# Substitutions in a nanobody designed against a Klebsiella pneumoniae ParE-like toxin domain

The starting design was a 124-residue nanobody (VHH), modeled against a ParE-like toxin domain-containing protein from Klebsiella pneumoniae. No binder described here was made or assayed; all structures and binding effects are predictions. Residues are numbered sequentially along each chain, not by an antibody scheme.

Target sequence: MKPVVLMPGLYAPRSAPRACQKKAQEPVRRFRQGARNYKALHVKGKHRCGRAWMKINIGDNWRLLSRNSGVDWELLTHERYNNELWK

Starting binder sequence: QVQLQESGGGLVQAGGSLRLSCATSTHKHSIIDIAWFRQAPGKEREFVAVLRVSEDKTDYANSVKNRFTISRDNAKNTVYLQMNSLKPEDTAVYYCAAMGIVISYNGPYIILNWGQGTQVTVSS

The binder surrounded the target's helical residue Trp86 with Asp33 and Ala35 from CDR1, Ala97, Met99 and Leu112 from CDR3, and framework residues Phe37 and Trp114. Binder Phe47, Asp59, Ala61 and Asn62 lay along the target's His78, Glu79, Asn82 and Asn83.

In CDR2, Glu55 and Asp59 formed salt bridges with target Lys39 and Arg63, respectively, while Arg52 sat near the like-charged Arg63. In CDR3, the Ile110 backbone hydrogen-bonded to a target loop at His42 and Lys44.

Each variant was compared with the template, meaning the best design up to that point. All substitutions were in the binder.

## R52G+L112Y

When R52G+L112Y was modeled, the complex was strongly destabilized. Glycine removed the CDR2 charge near target Arg63, and tyrosine put a bulky ring where Leu112 had met Trp86. No reliable binding mode emerged, and the two effects could not be separated.

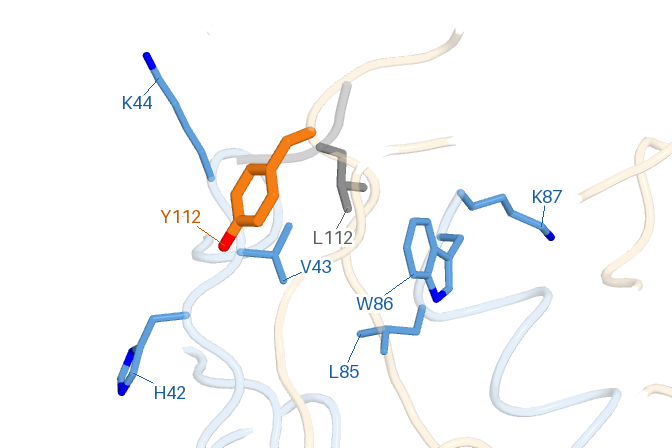
L112Y overlaid on the template's pose near target Val43, Leu85 and Trp86, with the old side chain gray, the new one orange and target residues blue. Each close-up shows one of several predicted models, with close polar atoms joined by dashes; the text counts only contacts that most of the models share.

## L112R

In the L112R variant, predicted recognition of the target was essentially intact. Arginine kept leucine's contact with target Trp86 and added hydrogen bonds to the backbone of Leu85 and Lys87. The cost of desolvating a charge may have offset these, and the template was kept.

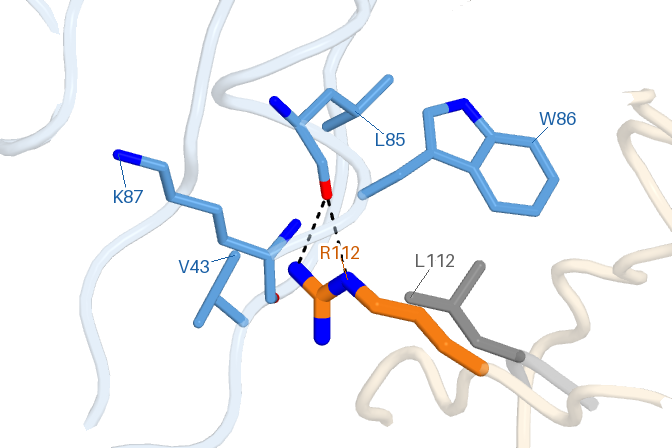
L112R beside target Leu85, Trp86 and Lys87.

## L112P

With L112P, the complex was expected to form more readily. Proline only grazed target Val43 and Trp86, but binder Ile111 gained contact with Lys44, and Tyr60 a backbone hydrogen bond to His78. Proline restricts backbone rotation, so it may have steadied the base of CDR3. This variant became the template.

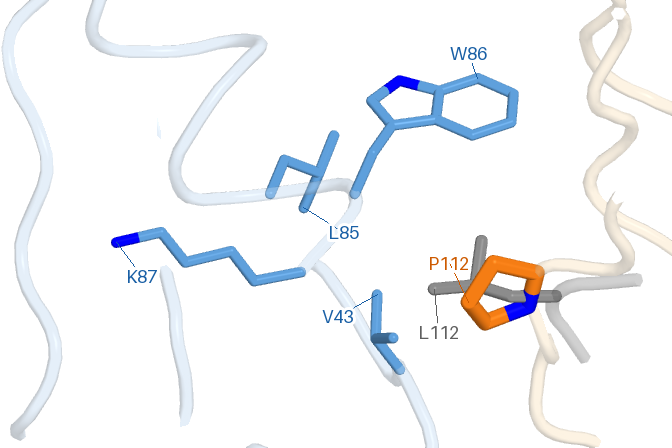
L112P beside target Val43 and Trp86.

## A35L+I111Y

For target binding, A35L+I111Y was predicted to be highly detrimental. Ala35 had lain against target Trp86 and Ile111 against Lys44. Both replacements added bulk, and the variant could not be placed with confidence. Crowding at either site was plausible.

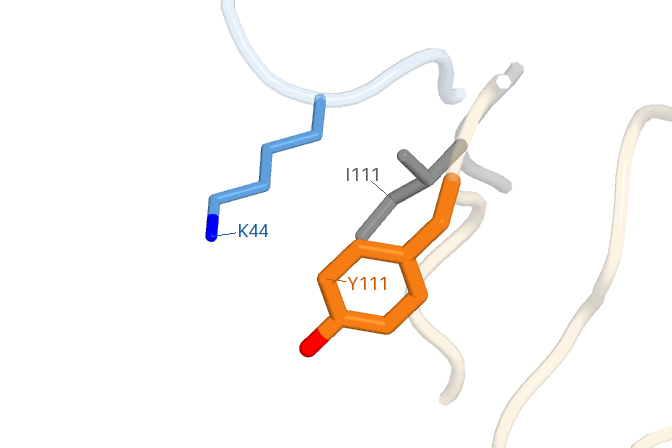
I111Y overlaid on the template's pose, with target Lys44.

## A35V+A97H

Modeling flagged A35V+A97H for a possible large affinity loss. Both alanines had contacted target Trp86, and with valine and histidine in their place no dependable arrangement was found. The larger side chains probably took space the indole ring needed.

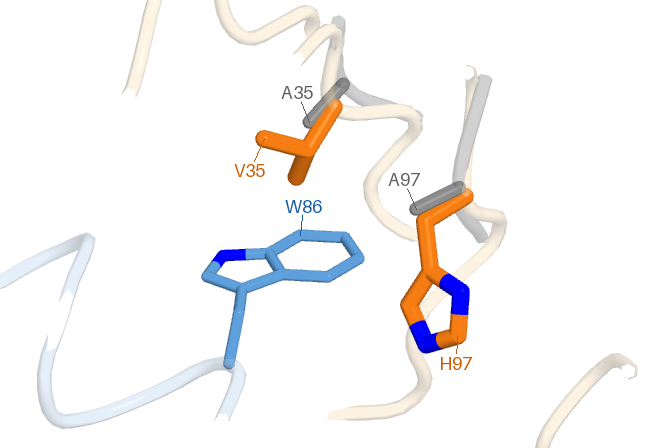
A35V+A97H overlaid on the template's pose, with target Trp86.

## I34F+G107I

The predicted outcome for I34F+G107I was a gain of affinity. Neither original residue had held a steady target contact. Phe34 in CDR1 now brushed target Trp86, and Ile107 in CDR3 rested against His42. Binder Tyr109 also reached His42 and Ile110 reached Leu41, although the Tyr60 hydrogen bond disappeared. Broader nonpolar coverage of the target loop may have helped, but neither substitution was tested alone. Both entered the template.

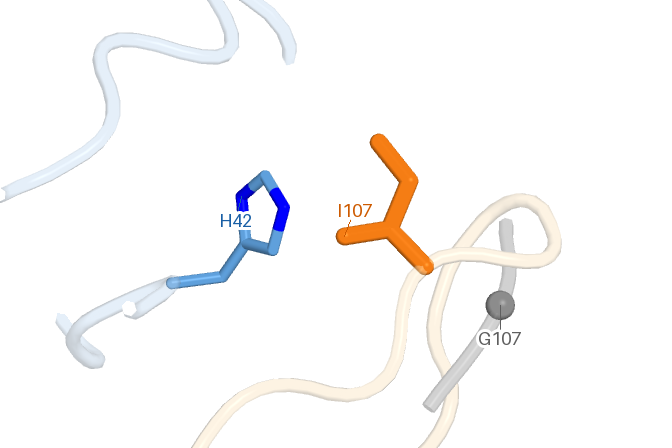
G107I beside target His42.

## P108T+Y109L

Modeling P108T+Y109L in CDR3 gave a less stable complex. Threonine, like proline, made only glancing contact with target His42. Leu109 kept tyrosine's contact with Lys44 but lost His42, and binder Pro112 eased away from Trp86. Leucine may have suited the loop less well than an aromatic ring.

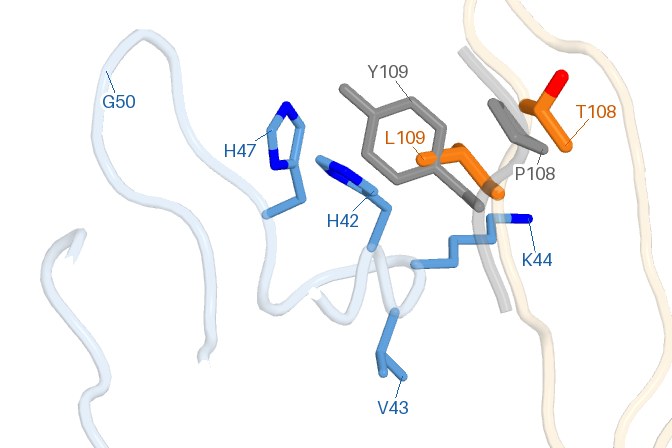
P108T+Y109L near target His42, Val43 and Lys44.

## A97V

In the A97V variant, computed recognition was poorer. Valine contacted target Trp86 just as alanine had, so the contacts did not explain the decline. Its extra methyl groups may have strained a close fit.

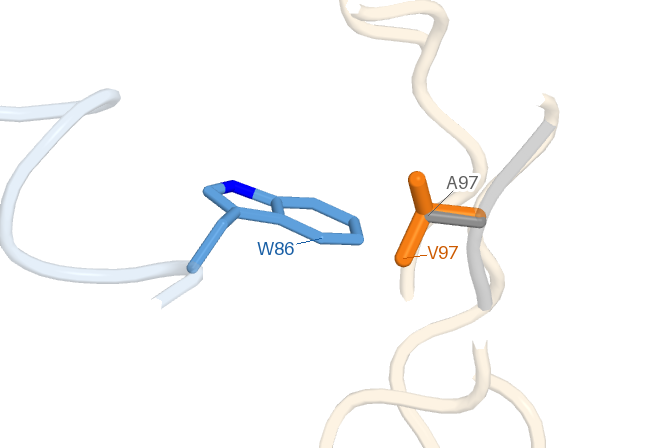
A97V beside target Trp86.

## V53S+Y109L

With V53S+Y109L, the complex was predicted to form less readily. Position 53 in CDR2 had no steady target contact with either side chain. Leu109 again lost target His42, while binder Ile107 left His42 and Ile110 left Leu41. New contacts from binder Arg52 to Asn82 and Pro112 to Val43 apparently did not compensate.

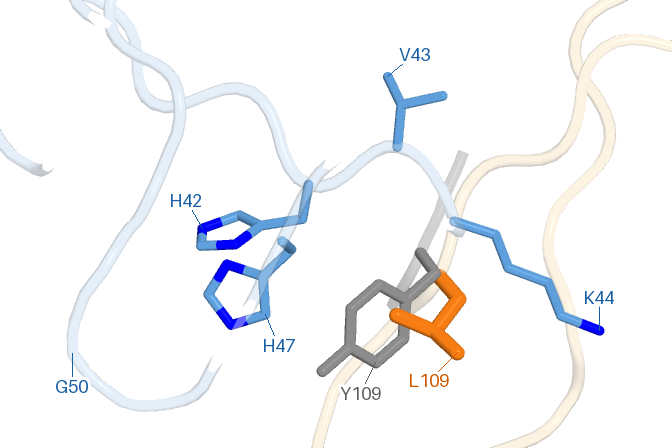
Y109L near target His42, Val43 and Lys44.

## F34M+M99Y

F34M+M99Y was computed to be severely detrimental to binding. Phe34 had been at the margin of target Trp86, whereas Met99 had lain against both Leu85 and Trp86. The variant had no well-defined placement. A rigid tyrosine ring may have fitted poorly where methionine could bend, although F34M could have contributed.

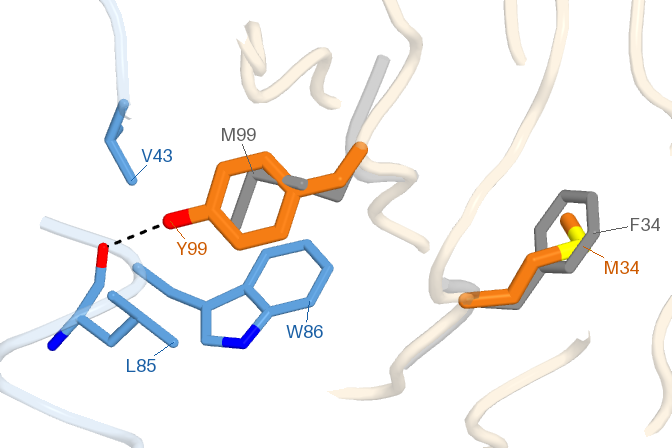
F34M+M99Y near target Val43, Leu85 and Trp86.

## A35I

A35I raised the prospect of a large loss in predicted affinity. This substitution alone, at an alanine facing target Trp86, left no reliable binding mode. Together with the leucine and valine variants, it suggested that position 35 had little room for a branched side chain.

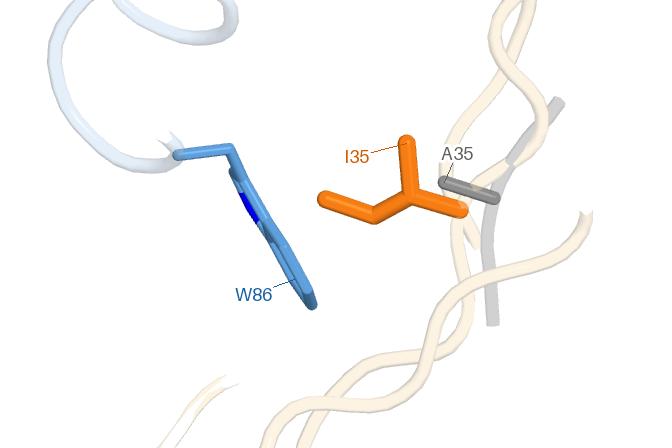
A35I overlaid on the template's pose, with target Trp86.

## Y105W

The prediction for Y105W was little or no change in affinity. Neither aromatic residue at this CDR3 position engaged the target steadily, which probably explained the tolerance. Binder Tyr109 picked up a contact with target Gly50, but the template was retained.

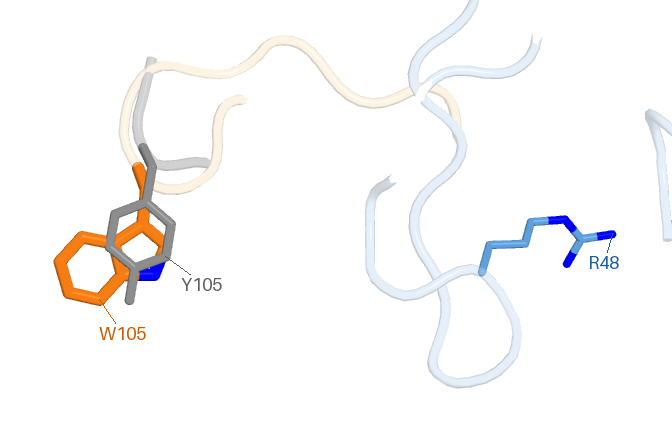
Y105W with target Arg48.

## P108T+I111P

When P108T+I111P was modeled, the complex was stabilized. Thr108 lost proline's slight contact with target His42, and Pro111 skimmed Val43 where isoleucine had met Lys44. Binder Ile107 and Ile110 also gave up contacts with the loop, including the backbone pairing with His42.

The gains lay in CDR2: Val50 reached target Trp86, Glu55 formed a salt bridge with Lys55, and Asp59 hydrogen-bonded to Asn82. Consecutive prolines at 111 and 112 may have reshaped CDR3 and let the binder seat differently, though neither substitution was isolated. The pair was carried into the template.

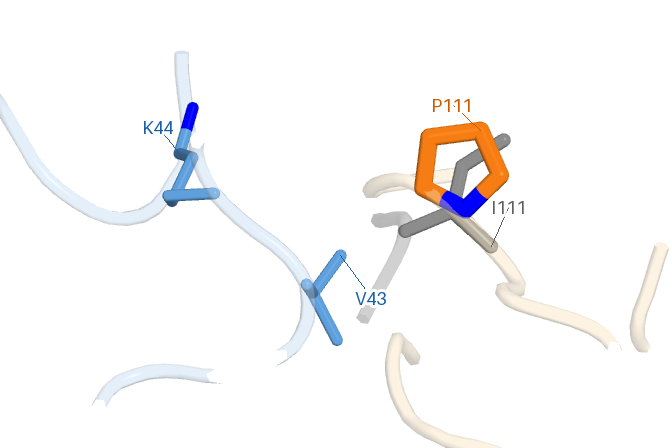
I111P beside target Val43 and Lys44.

## M99I+Y105D

In the M99I+Y105D variant, predicted recognition was much poorer. Met99 had spanned target Val43, Leu85 and Trp86, but the shorter, branched isoleucine reached only Trp86. Position 105 still had no steady contact, and binder Tyr60 regained its bond to target His78. Lost hydrophobic contact was the likelier cause, although an effect of aspartate was not excluded.

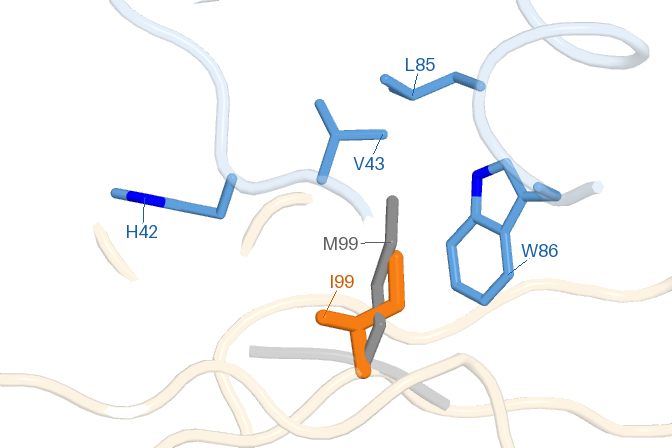
M99I near target Val43, Leu85 and Trp86.

## Y109L+I110S

With Y109L+I110S, the complex was expected to form less readily. Tyr109 had rested against target His42 and Lys46. Leucine instead met Val43 and Leu85 and paired its backbone with His42 and Lys44, while position 110 traded a light touch on Val43 for one on Lys44. Binder Ile107 and Pro111 also gained loop contacts. CDR3 appeared to have shifted register, but the contacts did not account for the decline.

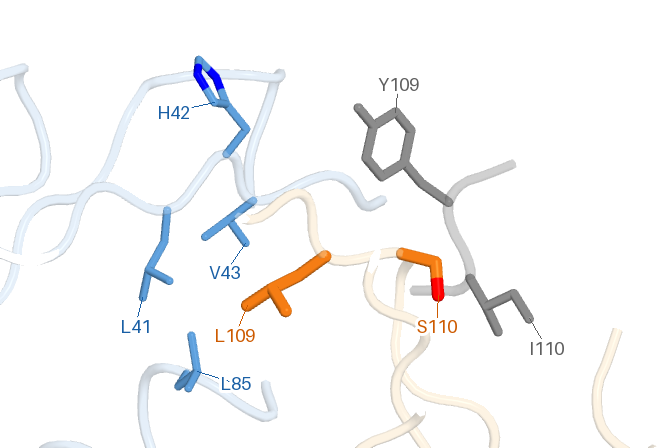
Y109L+I110S near target Leu41, His42, Val43 and Leu85, with the earlier binder overlaid on the new pose.

## M99I+Y109L

For binding, M99I+Y109L was predicted to be strongly detrimental. It replaced both the methionine spanning target Val43, Leu85 and Trp86 and the tyrosine against His42 and Lys46. No trustworthy arrangement resulted, possibly because neighboring CDR3 supports were weakened together.

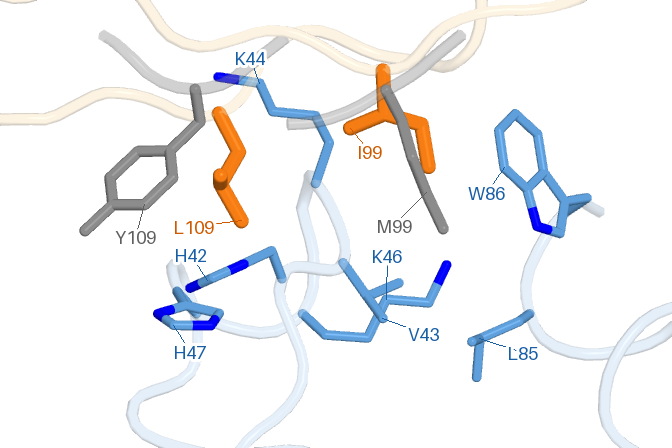
M99I+Y109L near target His42, Val43, Lys46, Leu85 and Trp86.

## R52E+Y109L

Modeling flagged R52E+Y109L for a possible affinity loss. Arg52 had been near the like charges of target Lys55 and Arg63, whereas glutamate formed salt bridges with Lys39 and Lys55. However, binder Glu55 lost its own bridge to Lys55, and Leu109 exchanged Lys46 for Val43. The glutamates may have competed for one lysine, or Y109L may have masked a benefit.

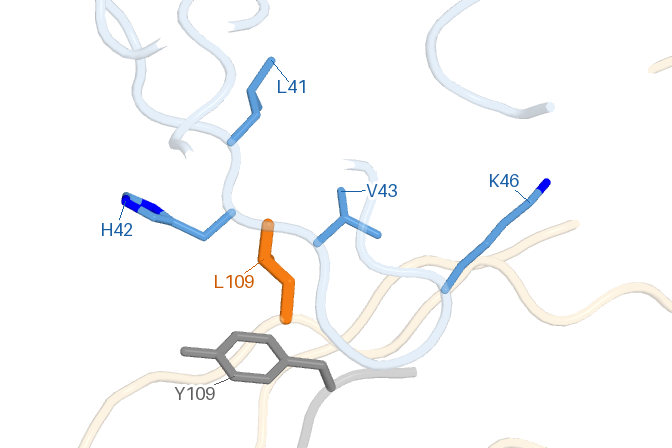
Y109L near target His42, Val43 and Lys46.

## E55W+M99W

The predicted outcome for E55W+M99W was a large loss of affinity. Tryptophan at 55 removed the charge that had paired with target Lys55, and at 99 it put a broad ring where methionine had fitted among Val43, Leu85 and Trp86. The variant settled into no convincing position, and either change could have been responsible.

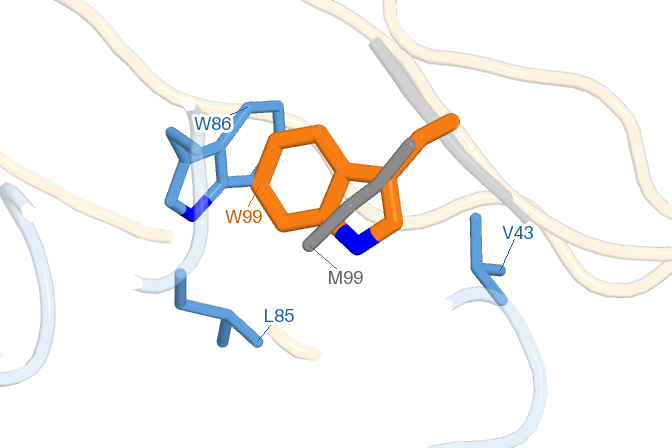
M99W overlaid on the template's pose, near target Val43, Leu85 and Trp86.

## R52E+E55D

When R52E+E55D was modeled, the complex was destabilized. Glu52 again bridged to target Lys39 and Lys55, but the shorter Asp55 held neither of those lysines, both of which Glu55 had contacted. Binder Ile32 gained contact with target His42. The charge pairing seemed to have been relocated without benefit.

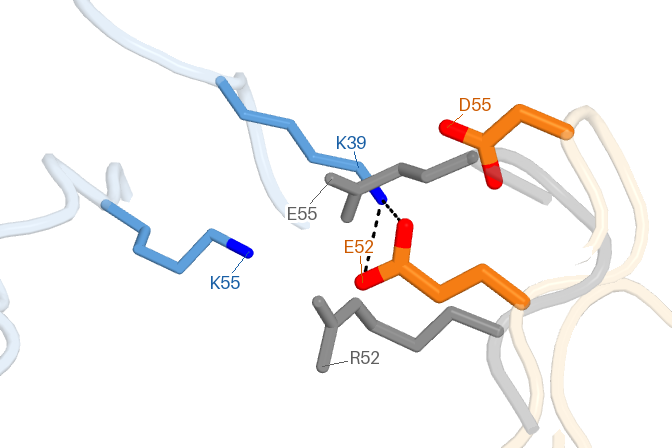
R52E+E55D with target Lys39 and Lys55.

## Final design and what the predictions favored

The best design carried I34F+G107I+P108T+I111P+L112P. It was predicted to bind far better than the starting design, with a confidently modeled interface.

Final binder sequence: QVQLQESGGGLVQAGGSLRLSCATSTHKHSIIDFAWFRQAPGKEREFVAVLRVSEDKTDYANSVKNRFTISRDNAKNTVYLQMNSLKPEDTAVYYCAAMGIVISYNITYIPPNWGQGTQVTVSS

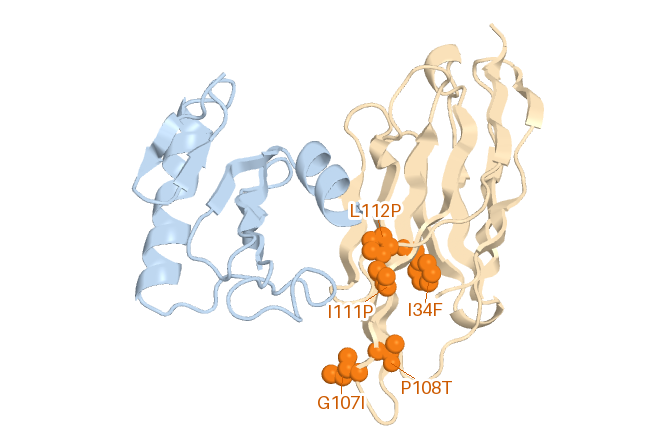
The whole final complex, with the target pale blue, the binder pale orange and side chains that differ from the start as orange spheres.

The predictions favored a close-fitting pocket for target Trp86, lined by binder Asp33, Ala35, Phe37, Val50, Ala97, Met99, Pro112 and Trp114. They favored small side chains at 35 and 97 and a flexible, unbranched methionine at 99, which also reached target Val43 and Leu85. Binder Phe47, Asp59 and Asn62 held the target's His78 to Asn83 stretch throughout the retained designs, and acidic residues at 55 and 59 paired with target Lys55 and Arg63.

In CDR3, the models preferred proline at 112 and an aromatic residue at 109, against target His42 and Lys46. Phe34, Ile107, Thr108 and Pro111 were supported only as members of pairs. The changes to avoid were added bulk at 35 or 97 and, on evidence from paired substitutions only, rings or branching at 99, leucine at 109, and disturbance of the Arg52 and Glu55 arrangement.